Editing a nanobody against an Aspergillus fumigatus RING-finger protein

The starting design is a 117-residue nanobody (VHH) modelled against a putative RING-finger domain protein from Aspergillus fumigatus, where it sits on a largely helical surface. Every statement about binding here comes from a prediction of the interface, so structures and outcomes alike are computed, not measured.

Target sequence, possibly one domain of the protein: MFTATPKRRLEHLDEAAPVKSLQQWQASWCSEESPLLSKDDPLTCTICLEEVLTPQPVHCLGCRHVLHCWCLEKWFLRFHNTCPVCHRTICSDETVDIV

Starting binder sequence: QVQLQESGGGLVQPGGSLRLSCAASGFTSDIIGMRWYRQAPGEEREFVAFINLINGGTNYADSVKGRFTISRDNGKNTLYLQMNSLKPEDTAVYFCVADTYYGRDSWGQGTQVTVSS

Folding the sequences together gives this model.
Amino acid sequence: MFTATPKRRLEHLDEAAPVKSLQQWQASWCSEESPLLSKDDPLTCTICLEEVLTPQPVHCLGCRHVLHCWCLEKWFLRFHNTCPVCHRTICSDETVDIV
Amino acid sequence: QVQLQESGGGLVQPGGSLRLSCAASGFTSDIIGMRWYRQAPGEEREFVAFINLINGGTNYADSVKGRFTISRDNGKNTLYLQMNSLKPEDTAVYFCVADTYYGRDSWGQGTQVTVSS
């Protein structure tokens, strides 16, 4: 059983969740003002426990949880393929090691 | 431990270019990504550029995109920031940051860039 290489794992992540600045990604969430909690709440990366600021790059997750690009990439390099907040699968990886 | 030392800052006229260097030493095999930040007087530190050292992927703040290029030197453990078309707004202390697999993030002490006529 072969596991995906670090480079291949990051390619899968990029394919499933492209990188944008947080500012750019939030602008695309809805053309109308969402009734959800908005820009008033600080967005904290659950991996490093520091705030994600609007110019910083993030992977655009389907679940809309926000993590620093470099934090999530490190998470993936440690053989995770799910969102660390909600545990939804970010990409289907047939090479994920069952060991 | 990873230690970082920035260099290459200085005074340059608007429209000019500078190349910043960040030399890494110590446990450099632990480095998986590197970032540049900058801080102008009286302002918060802001993100400038990121490079993923595993796949070579890069990301830039919108304010520098197209003008700045982050890169690395194969075999010297040195990160670069090529800054072209410099503007007075680019005046700041520039810091490099190393993202490590096992350790904590490491920060350099900074190098001053001044863009003035």

Numbering runs sequentially along each chain and follows no antibody scheme. In the binder's CDR1, I32 lies against target K74 and L77, and R35 rests on target W70. Framework residue F47 covers target Q56, P57 and W70. From CDR2, F50 meets target C69 and W70, N52 hydrogen-bonds to E73, I54 nestles against P6, K7 and L10, and N59 touches P57. In CDR3, T100 makes a backbone hydrogen bond to target K74, while Y101 lies along L77 and R78 and makes a backbone hydrogen bond to R78.

Variant 1. N52F puts a phenyl ring in place of the CDR2 amide that hydrogen-bonds to target E73. The edit is expected to reduce affinity, and the starting design stays. The variant has no reliable placement on the target, so its contacts are unknown. Phenylalanine cannot donate a side-chain hydrogen bond, and it probably leaves the carboxylate short of a partner while crowding it.

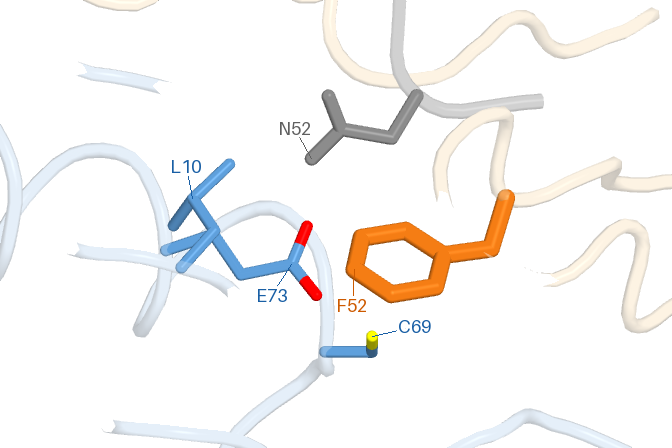
N52F near target L10, C69 and E73, with the old side chain in gray, the new one in orange and target residues in blue. Here and below, any dashes link polar atoms that lie close in one sampled model; the text goes by what most predictions agree on, which may be fewer bonds.

Variant 2. N59M replaces the CDR2 asparagine that touches target P57 with a longer, nonpolar side chain. This is expected to reduce affinity and is not kept. The prediction settles on no trustworthy pose. Methionine could in principle lie comfortably against a proline, so the old contact does not explain the loss.

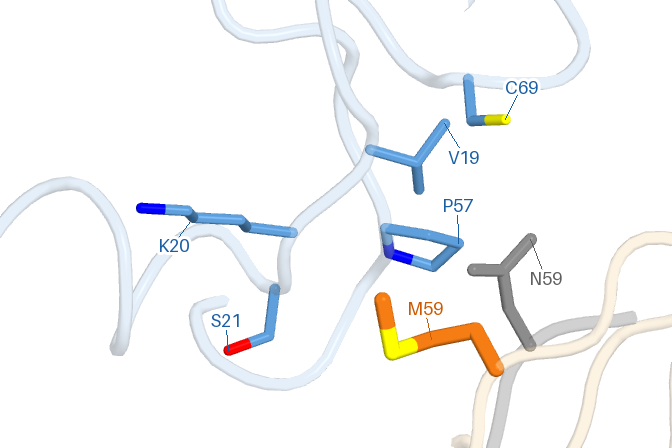
N59M with target V19, K20, S21, P57 and C69.

Variant 3. F50Y adds a hydroxyl to the CDR2 ring that sits against target C69 and W70. The change is expected to enhance affinity, making this the best design so far. Y50 keeps both contacts and gains a hydrogen bond to target E73. The likely benefit is that the glutamate receives another donor at no cost in aromatic packing.

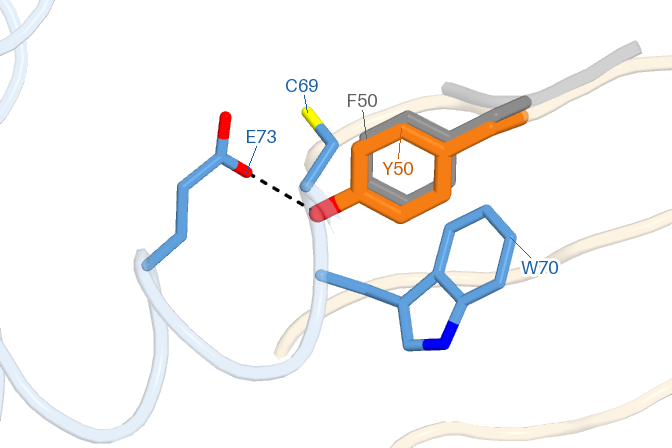
F50Y beside target C69, W70 and E73.

Variant 4. Y50G/N55L changes two CDR2 residues: Y50, which contacts target C69 and W70 and bonds to E73, and N55, which leans on target L10. Together they are expected to reduce affinity sharply, and neither is carried forward. No dependable pose emerges. Glycine removes both ring and hydroxyl, a plausible cause, but the leucine's share cannot be separated out.

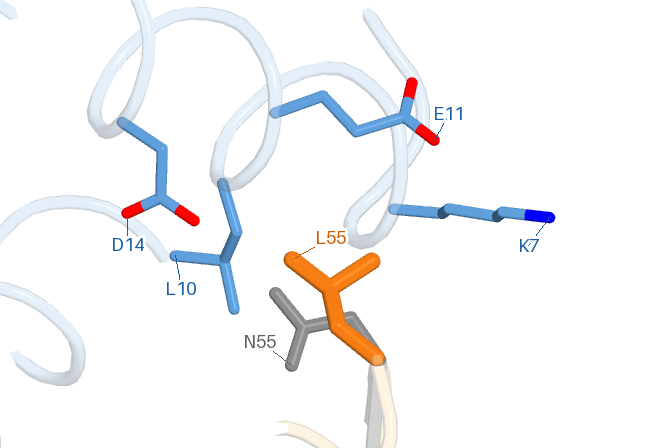
N55L with target K7, L10, E11 and D14.

Variant 5. R35N shortens the CDR1 side chain that rests on target W70. A reduction in affinity is expected, so R35 stays. The complex is too uncertain to show new contacts. Arginine can lay its long chain and flat, charged end over an indole ring, and asparagine probably lacks the reach to do the same.

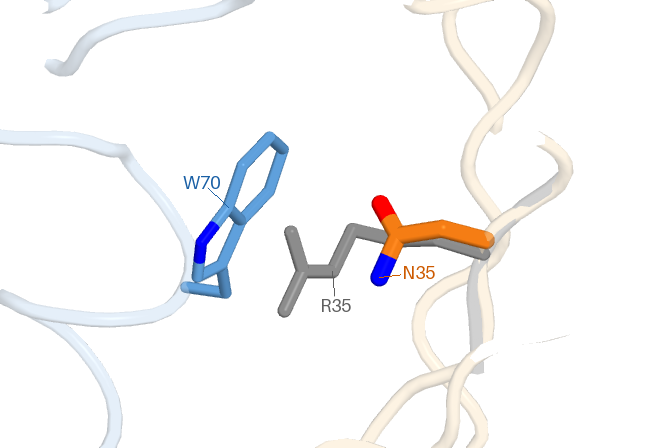
R35N next to target W70.

Variant 6. Y102I swaps a CDR3 tyrosine that only grazes target R78 for a branched aliphatic residue. Predicted affinity is essentially unchanged, and the F50Y design remains the best so far. I102 grazes R78 just as lightly. Elsewhere, binder T100 loses its backbone hydrogen bond to target K74, and binder Y101 no longer packs against R78. The ring at 102 appears to add little, though the contacts do not explain why those other losses are tolerated.

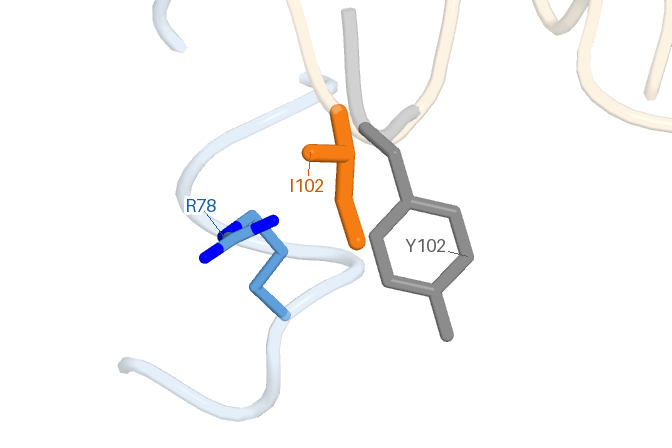
Y102I near target R78.

Variant 7. R35L/Y50H edits two binder residues that share target W70, with Y50 also touching C69 and bonding to E73. The pair is expected to reduce affinity greatly and is set aside. The binder cannot be placed with confidence. Leucine lacks arginine's length and charge, and histidine may fall short of the glutamate that tyrosine reaches. Either change, or both, could undermine this patch.

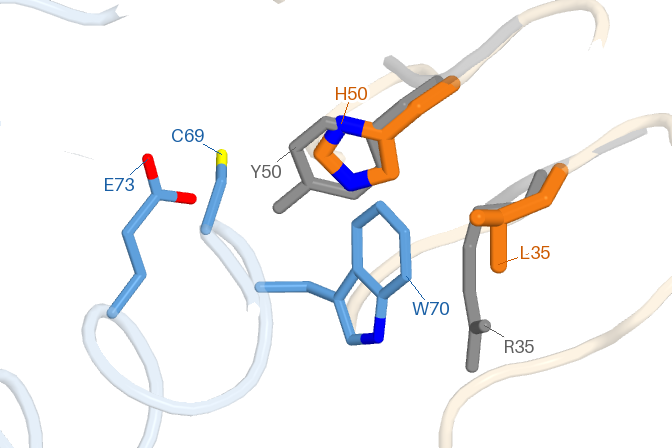
R35L/Y50H with target C69, W70 and E73.

Variant 8. I54V trims one carbon from a CDR2 residue that, in the best design so far, contacts target P6, K7, L10 and L77. Affinity is expected to hold about level, and I54 is retained. Valine loses K7 but still reaches P6, L10 and L77. Those nonpolar partners seem to supply most of what this position offers.

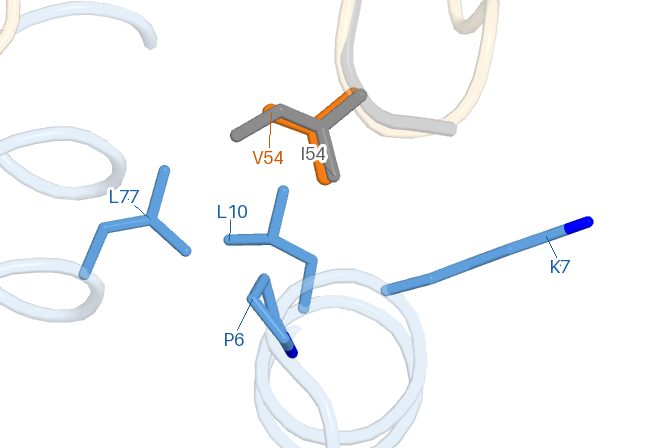
I54V among target P6, K7, L10 and L77.

Variant 9. N59K/Y101L alters the CDR2 residue on target P57 and the CDR3 tyrosine that lies along L77 and R78 with a backbone bond to R78. The combination is expected to enhance affinity, and both edits join F50Y in the best design so far. K59 keeps P57 and extends to target V19. L101 keeps L77 and the backbone bond but gives up packing against R78.

Nearby, binder I32 picks up target L77 and binder Y102 settles against R78, while a hydrogen bond from binder Y37 to Q56 and a contact from binder D99 to W70 disappear. Lysine's reach or a snugger fit around L77 could account for the gain, but neither edit is tested alone. Length at 59 is unlikely to be enough, since methionine is long too.

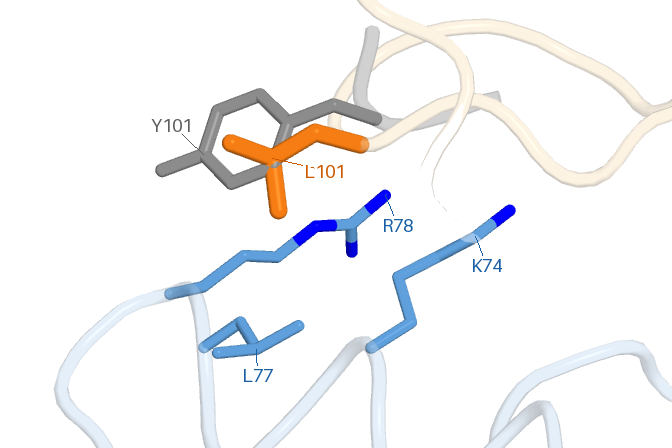
Y101L with target K74, L77 and R78.

Variant 10. I32Y introduces a phenol ring where the CDR1 isoleucine lies against target K74 and L77. Enhanced affinity is expected, and Y32 is carried forward. Tyrosine preserves both contacts and adds a hydrogen bond to the backbone of target W70. As at binder position 50, the advantage probably comes from keeping the packing while adding a polar anchor.

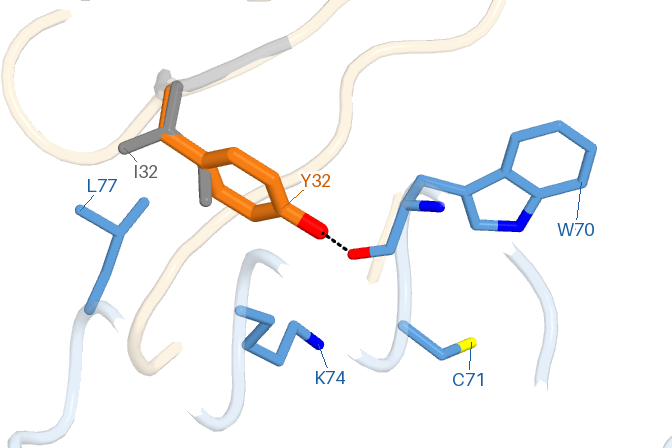
I32Y beside target W70, C71, K74 and L77.

Variant 11. N55R places a long, positive side chain at a CDR2 position that only brushes target K7, L10 and D14. This single edit is expected to reduce affinity steeply, and N55 stays. There is no credible pose to inspect, and the faint original contacts do not explain so large a loss. Arginine may be too bulky here, or may disturb the loop that also presents binder N52 and I54.

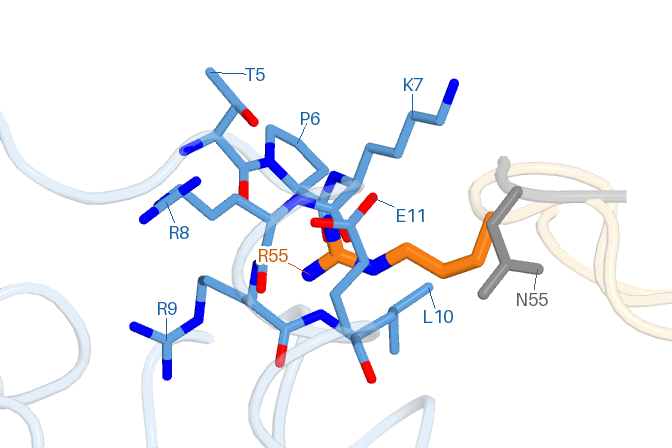
N55R, laid onto the earlier design's pose, with target residues T5 through E11.

Variant 12. R104P puts proline at a CDR3 position that has no lasting contact with the target. Little change in affinity is expected, and the best design so far stands. P104 likewise has no steady partner. The interface apparently needs neither this charge nor the backbone freedom that proline removes.

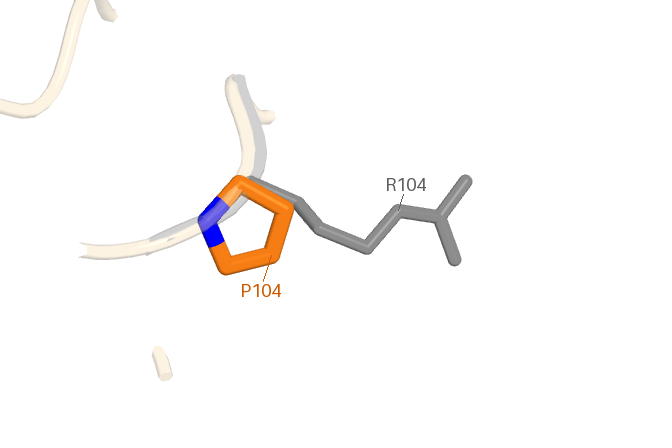
R104P, with no target residue close enough to be drawn.

Variant 13. Y32G/R35N cuts back two CDR1 side chains. Y32 lies against target K74 and L77 and bonds to the W70 backbone, and R35 rests on W70. A large reduction in affinity is expected, so both edits are dropped. The predicted placement is unreliable. R35N is already unfavorable alone in an earlier design, and removing the tyrosine probably takes further support from the same target helix.

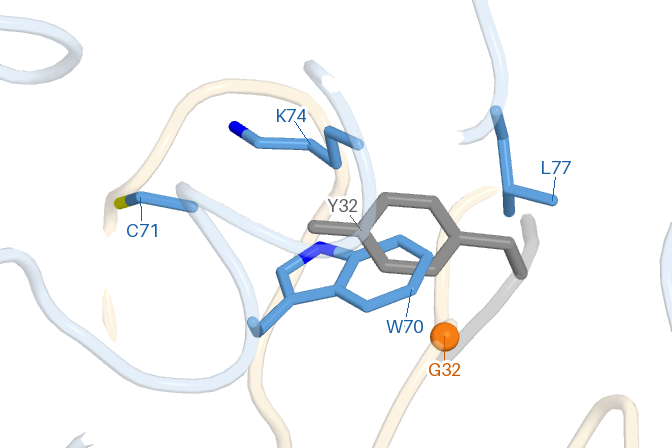
Y32G with target W70, C71, K74 and L77.

Variant 14. G57V adds a branched side chain to a CDR2 glycine that makes no consistent target contact. It is expected to leave affinity much as it is, and is not adopted. Valine finds no regular partner either, which suggests that there is room here but little for it to grip.

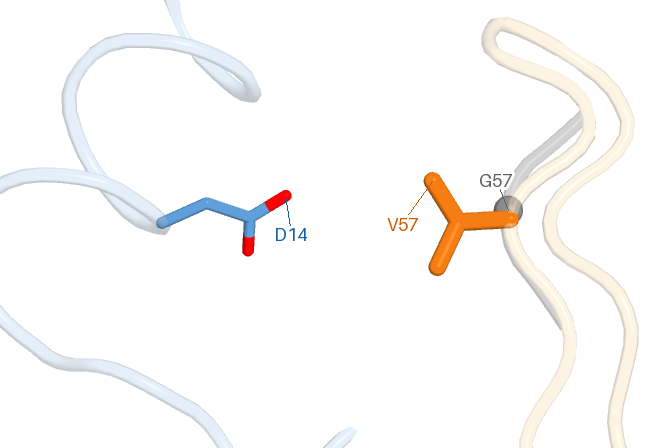
G57V near target D14.

Variant 15. N55R/T58I changes the CDR2 asparagine that skims target K7, L10 and D14, along with a threonine that has no stable target contact. The pair is expected to reduce affinity substantially and is discarded. The binder shifts, and R55 forms salt bridges with target D14 and E73, while I58 remains unengaged. Binder I54 loses target L77, L101 loses its backbone bond to R78, and D105 loses a salt bridge with K74. The new charge pairs seem to come at the expense of the wider fit. Arginine is the likelier culprit, given its effect alone in variant 11.

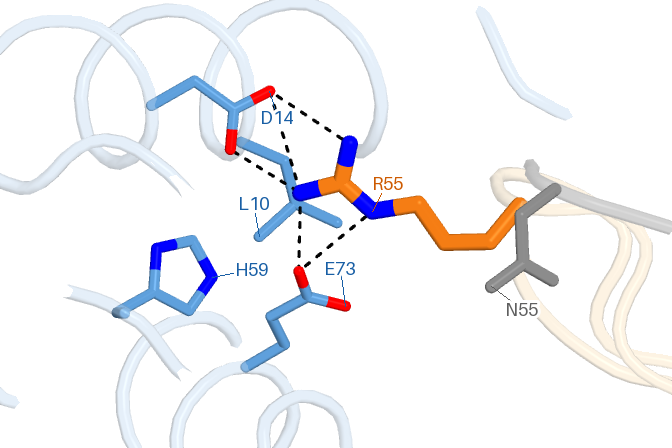
N55R, with the old binder laid onto the new pose, near target L10, D14, H59 and E73.

Variant 16. Y32I/Y50F returns two binder positions to their starting residues. Y32 contacts target K74 and L77 and bonds to the W70 backbone, while Y50 contacts C69, W70 and E73 and bonds to E73. The reversal is expected to reduce affinity strongly, so both tyrosines stay. I32 still meets K74 and L77, and F50 still meets C69 and W70, but both hydrogen bonds vanish, as do the packing on E73 and binder I54's contact with L77. With much of the packing intact, the hydroxyl bonds are the likely difference, in agreement with variants 3 and 10.

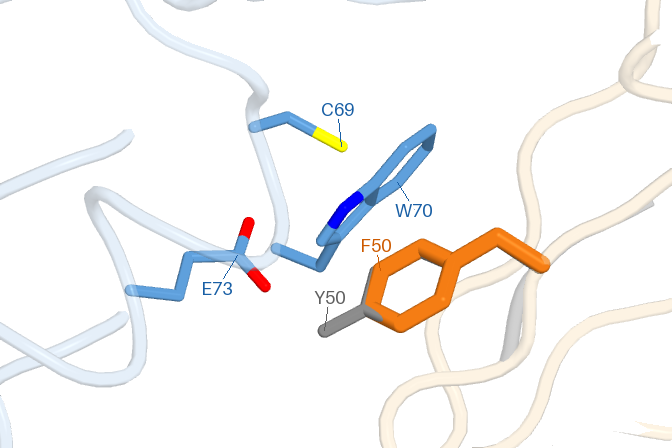
Y50F beside target C69, W70 and E73.

The best design overall is variant 10, which carries I32Y/F50Y/N59K/Y101L. It has a confidently modelled interface and is expected to bind far more strongly than the starting design.

Final binder sequence: QVQLQESGGGLVQPGGSLRLSCAASGFTSDIYGMRWYRQAPGEEREFVAYINLINGGTKYADSVKGRFTISRDNGKNTLYLQMNSLKPEDTAVYFCVADTLYGRDSWGQGTQVTVSS

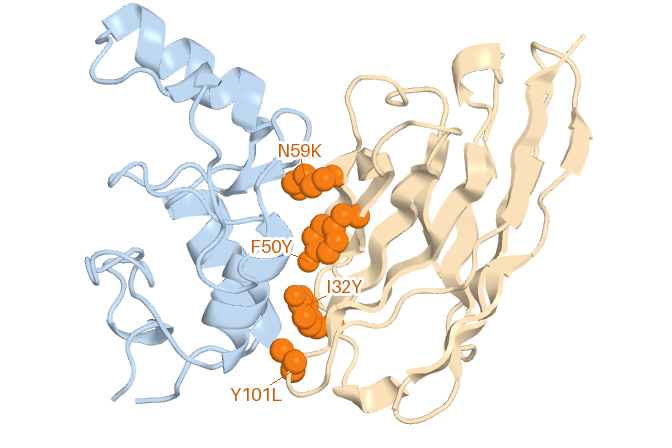
The whole final complex, with the target in pale blue, the binder in pale orange and the side chains that differ from the start as orange spheres.

The predictions favor a binder that covers the target's helical stretch from C69 to R78 and pairs that packing with hydrogen bonds. Tyrosine suits binder positions 32 and 50, where it bonds to the target W70 backbone and to E73. Position 52 favors a small donor such as asparagine for E73, and position 35 favors arginine against W70. Position 54 accepts isoleucine or valine against target P6, L10 and L77, and K59 and L101 are favored as a pair. Binder Y37 and F47 at target Q56, and T100 and D105 at K74, complete the final interface, though no edit tests them.

The substitutions tried at binder positions 57, 102 and 104 make little predicted difference. The predictions argue against shrinking the side chains around target W70, removing the donors to E73, and placing methionine at 59 or arginine at 55, even where that arginine forms new salt bridges.